The target is TsaE, a bacterial tRNA threonylcarbamoyladenosine biosynthesis protein: MRSVQLHLSSRCPEDTLAIARALGSCLAGGDLVALTGDLGAGKTLFCKGIGESLGISPGNITSPSFTIATRHEARLPLTHVDVYRLESVVEALEIGLDEMFAGEGVCVVEWAEKVTELLPTDCVRVTFTISDEDERAISVSAPDQPRFHGFLSRSQRFQPGG

The starting design is a 79-residue minibinder: RPPKVKESDYDKNDPESVREVALKFNPGYDPLFLKLFSLIREEVEKKVSGEKERRRMRARLYLRVLKLFARITEREARQ

The site on TsaE is largely helical. It mixes hydrophobic residues (V89, V90, L93, F101, A102, L118) with acidic ones (E91, E94, D98, E99, E117), while loops contribute residues such as G30, S88, P120, T121 and D122. The binder meets this surface with its second and third helices.

Each design is made from the incumbent, the best design so far, and compared with it. All structures and outcomes here come from computation, and none has been measured in an experiment.

Design 1 changes R to W at position 64, in the binder's third helix. The arginine forms salt bridges with target D98 and E99 and a hydrogen bond to the backbone of target L93. The predicted effect is strongly negative, and the binder can no longer be placed reliably on TsaE. A bulky, uncharged indole probably cannot stand in for a guanidinium group that suits both carboxylates and backbone.

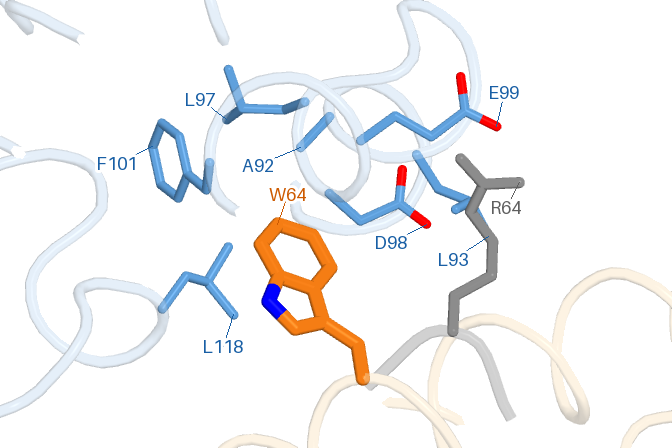
R to W at position 64 near target L93, D98 and E99, with the old side chain gray, the new one orange and target residues blue. The close-ups each come from a single predicted structure, whose polar contacts are dashed; some don't hold up in repeat predictions, and the text doesn't count them.

Design 2 changes E to L at position 43, in the second helix, where the glutamate hydrogen-bonds to target S88 and rests against V90. It comes out behind in the prediction. The modelled complex is too uncertain to show new contacts. Leucine's side chain cannot hydrogen-bond, and its added hydrophobicity apparently does not make up for that.

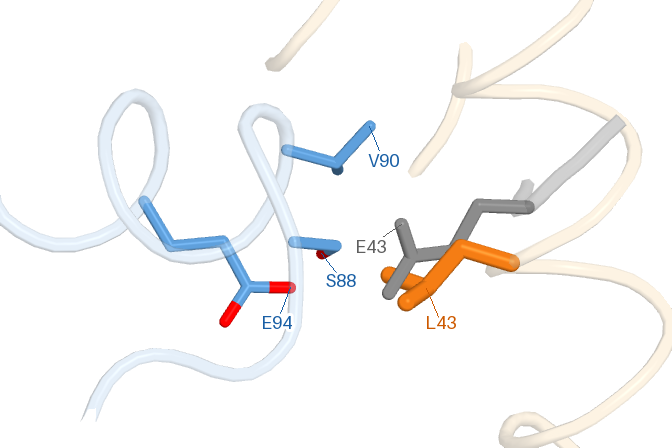
E to L at position 43, with target S88, V90 and E94.

Design 3 combines L to R at position 36 with L to P at position 68. Binder L36, in the second helix, touches target V89, E117 and L118, while L68, in the third, touches D98, A102 and L118. The pair is predicted to be highly deleterious, and no dependable arrangement emerges. Arginine brings charge to a partly hydrophobic patch and proline tends to break helices, so either or both could be responsible.

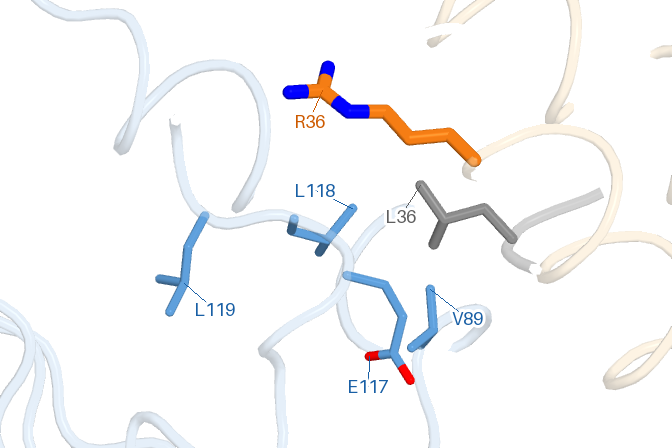
L to R at position 36, with target V89, E117 and L118.

Design 4 makes R to Y at position 64 and I to Y at position 72. These replace the arginine paired with target D98 and E99 and a third-helix isoleucine lying against target P120. The design falls far behind in the prediction, with its placement unresolved. Losing the arginine's charge would fit design 1, but the change at position 72 may also contribute.

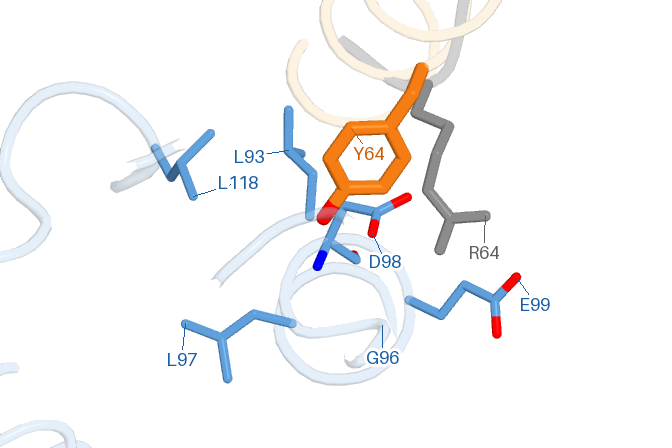
R to Y at position 64, laid onto the earlier design's pose, with target L93, D98 and E99.

Design 5 changes E to Y at position 43, replacing the glutamate that contacts target S88 and V90. The predicted effect is strongly positive, and this design becomes the incumbent, carrying Y43 forward. The tyrosine lies against target V90, E91 and E94 and hydrogen-bonds to E94. Binder R60 gains a salt bridge to E94, L61 also reaches E94, and R64 settles against L93, while binder Y29 and L36 lose touch with target T121 and L118, respectively. Unlike leucine, tyrosine offers a broad ring tipped with a hydroxyl, which plausibly suits a patch that is part hydrophobic and part acidic.

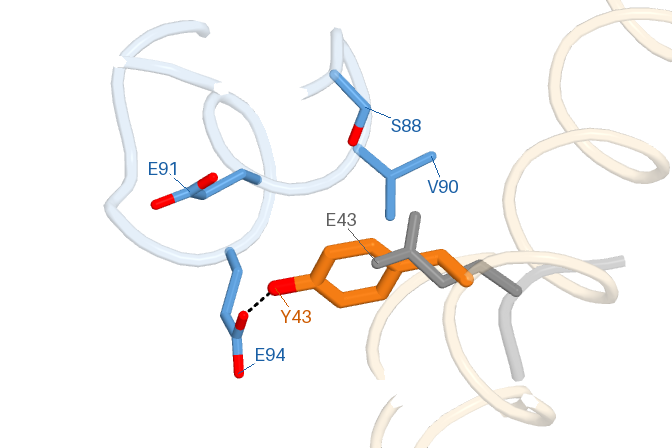
E to Y at position 43, with target S88, V90, E91 and E94.

Design 6 changes L to N at position 32, a second-helix residue that leans on target E117. The change is predicted to be neutral and is not kept. Asparagine still touches E117, and binder L36 picks up a contact with target V89. The contact at position 32 seems not to require a hydrophobic side chain.

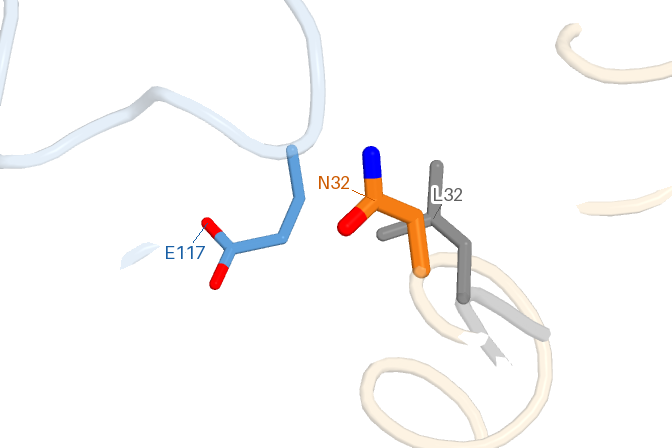
L to N at position 32, with target E117.

Design 7 changes L to A at position 61, where the third-helix leucine sits against target L93 and E94. It comes out far behind in the prediction. Alanine makes no consistent contact, and binder Y43 loses both its packing and its hydrogen bond with E94, although binder L36 and L39 now touch target V89. Shortening this side chain may unsettle the region around Y43 in this incumbent.

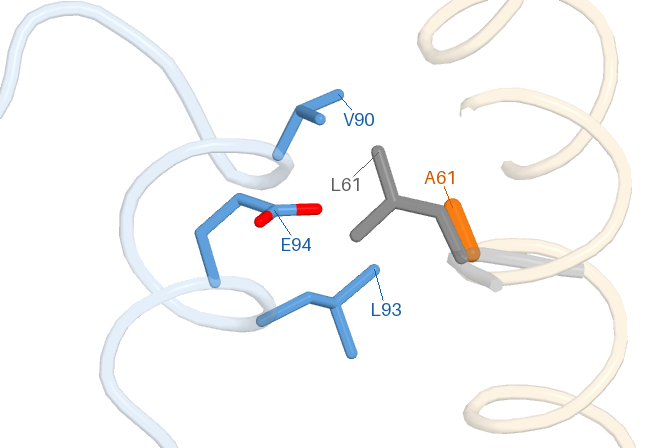
L to A at position 61, with target V90, L93 and E94.

Design 8 changes R to K at position 60, in the third helix, where the arginine forms a salt bridge with target E94. The prediction puts it about level with the incumbent, which stays. Lysine keeps the charge but has no lasting contact with TsaE, suggesting that this salt bridge contributes little.

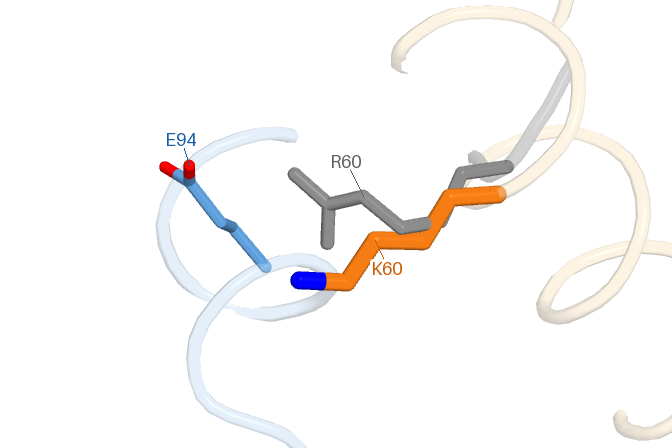
R to K at position 60, with target E94.

Design 9 changes I to M at position 40, a second-helix residue in contact with target V90. The predicted effect is negative. Methionine still touches V90, and binder L61 now does too, so the contacts do not explain the decline. A compact, branched side chain may simply fit better than a long, flexible one.

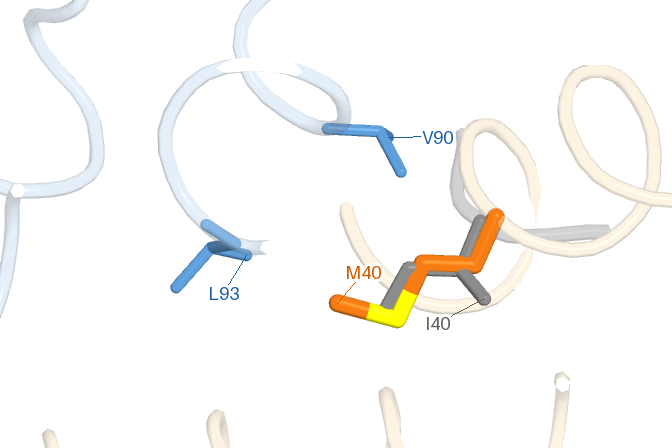
I to M at position 40, with target V90 and L93.

Design 10 changes R to F at position 75, near the end of the third helix. In the incumbent, the arginine hydrogen-bonds to the backbone of target G30, lies along P120 and D122, and forms a salt bridge with D122. The change is predicted to be deleterious. Phenylalanine retains only a packing contact with D122, probably because these loops offer polar partners that its ring cannot use.

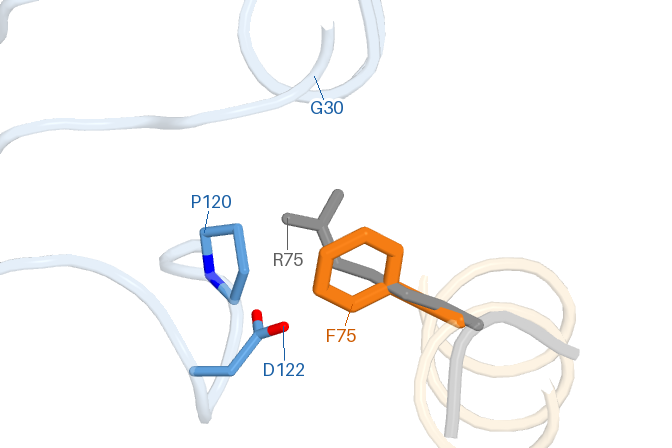
R to F at position 75, with target G30, P120 and D122.

Design 11 changes L to A at position 68, whose leucine touches target L118 in the incumbent. The predicted effect is neutral, and the leucine stays. Alanine contacts target D98 instead. Since a small residue is tolerated here, lost leucine bulk at this position is unlikely to explain design 3 by itself.

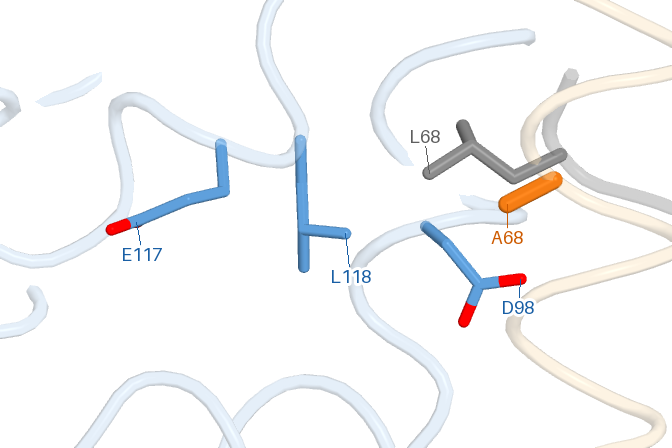
L to A at position 68, with target D98, E117 and L118.

Design 12 changes D to R at position 30, a second-helix residue with no regular contact with TsaE. It comes out ahead in the prediction, so the incumbent now carries R30 and Y43. The arginine makes no regular contact either. Elsewhere, binder L36 regains target L118, and binder I40 and V65 meet target L93. Binder R60 and R71 lose their salt bridges to target E94 and D98, and R75 stops packing against D122. No direct contact explains the gain, though a more positive binder may better complement this acidic site.

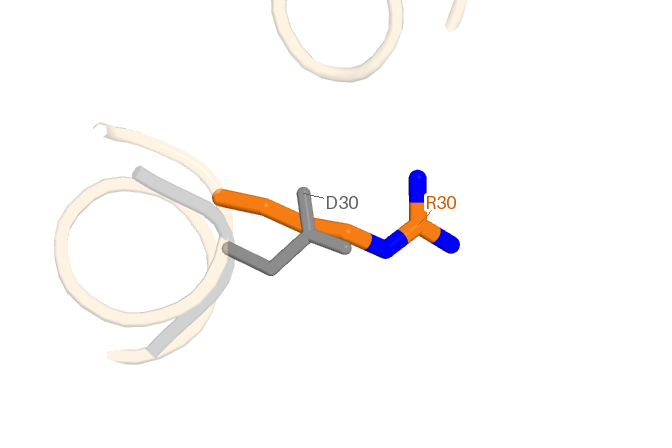
D to R at position 30, with no target residue near enough to draw.

Design 13 makes I to M at position 40 in the new incumbent, where the isoleucine touches both target V90 and L93. It comes out behind in the prediction. Methionine keeps only V90. Binder L36 loses target L118, and binder R64 and R75 lose hydrogen bonds to the backbones of target L93 and A102. In exchange, binder L61 reaches V90 and R75 forms a salt bridge with D122. A decline in both backgrounds supports the idea that isoleucine's shape matters.

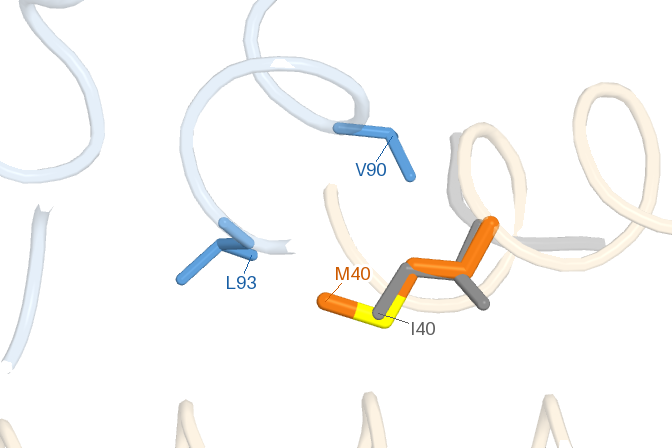
I to M at position 40, beside target V90 and L93.

Design 14 changes R to E at position 60, where the arginine now only grazes target E94. This charge reversal is predicted to be neutral and is not carried forward. Glutamate has no persistent contact with TsaE. Together with design 8, this suggests a permissive position, and it cautions against assuming that positive charge helps everywhere.

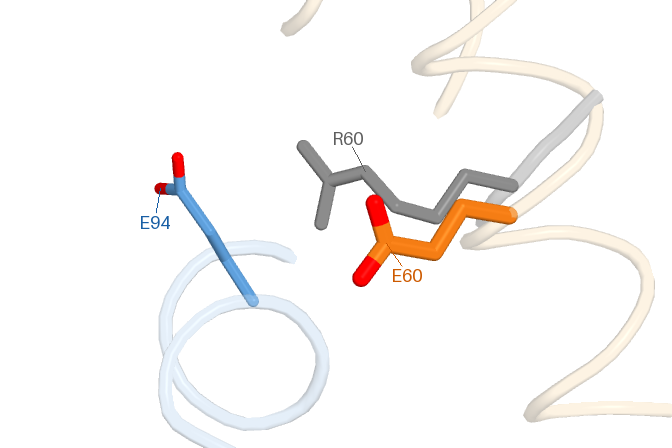
R to E at position 60, with target E94.

Design 15 changes L to S at position 61, whose leucine now rests on target L93. The prediction shows little difference, and the incumbent stays. Serine just brushes target V90 and L93. Binder Y43 loses its hydrogen bond to E94, and binder K35 and I40 lose packing against E117 and L93, while binder L36, L39 and Y43 gain target V89, E117 and S88, respectively. The contacts do not clearly explain the contrast with alanine in design 7. The incumbent has since acquired R30, so the cost of a small residue here may depend on the background.

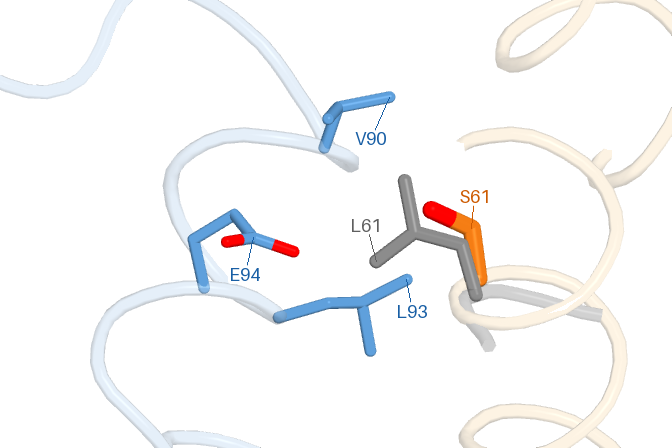
L to S at position 61, with target V90, L93 and E94.

Design 16 combines L to F at position 68 with E to K at position 76, both in the third helix. The leucine touches target D98 and L118, while the glutamate hydrogen-bonds to target T121 and sits against the similarly charged D122. The pair is predicted to be beneficial, and both changes are kept. Phenylalanine spans target D98, F101, A102 and L118, and lysine preserves the contacts with T121 and D122. Binder I72 gains target A102, while L36 loses L118. Fuller hydrophobic coverage and relief of charge repulsion are both plausible reasons, but neither change is tested alone.

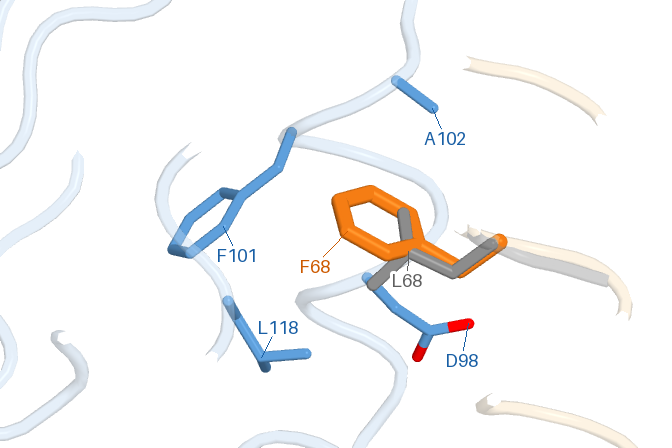
L to F at position 68, with target D98, F101, A102 and L118.

Design 16 is the best overall and comes out far ahead of the start in the prediction, with a confidently modelled interface. It carries R30, Y43, F68 and K76: RPPKVKESDYDKNDPESVREVALKFNPGYRPLFLKLFSLIREYVEKKVSGEKERRRMRARLYLRVLKFFARITERKARQ

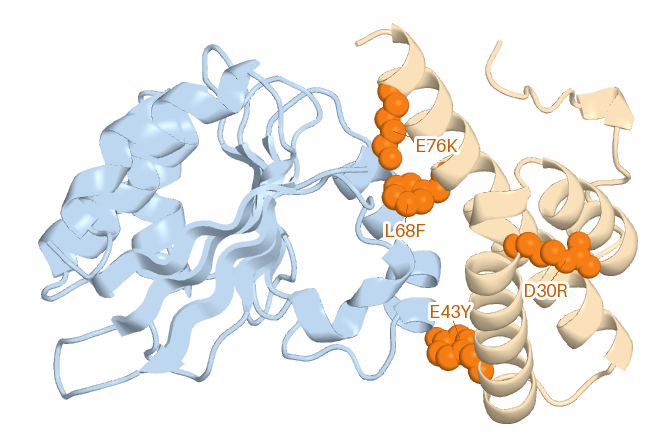
The whole final complex, with TsaE pale blue, the binder pale orange and side chains that differ from the start as orange spheres.

Against TsaE, the predictions favor a binder that covers the hydrophobic residues while giving the nearby acids polar partners. On the binder's second helix, that means tyrosine at position 43, reaching target V90 and E94, and branched isoleucine at 40, against V90 and L93. On the third, it means arginine at 64 for target D98 and E99, and arginine at 75 for the loops. Leucine is the safest choice at 61, although serine is tolerated in one background. Phenylalanine at 68 and lysine at 76 are favored as a pair, and arginine is preferred to aspartate at 30 despite lying outside the contact surface. Binder positions 32 and 60 accept the substitutions tried.

The predictions argue against aromatic replacements for the arginines at 64 and 75, leucine at 43, methionine at 40, alanine at 61, and the combination of arginine at 36 with proline at 68.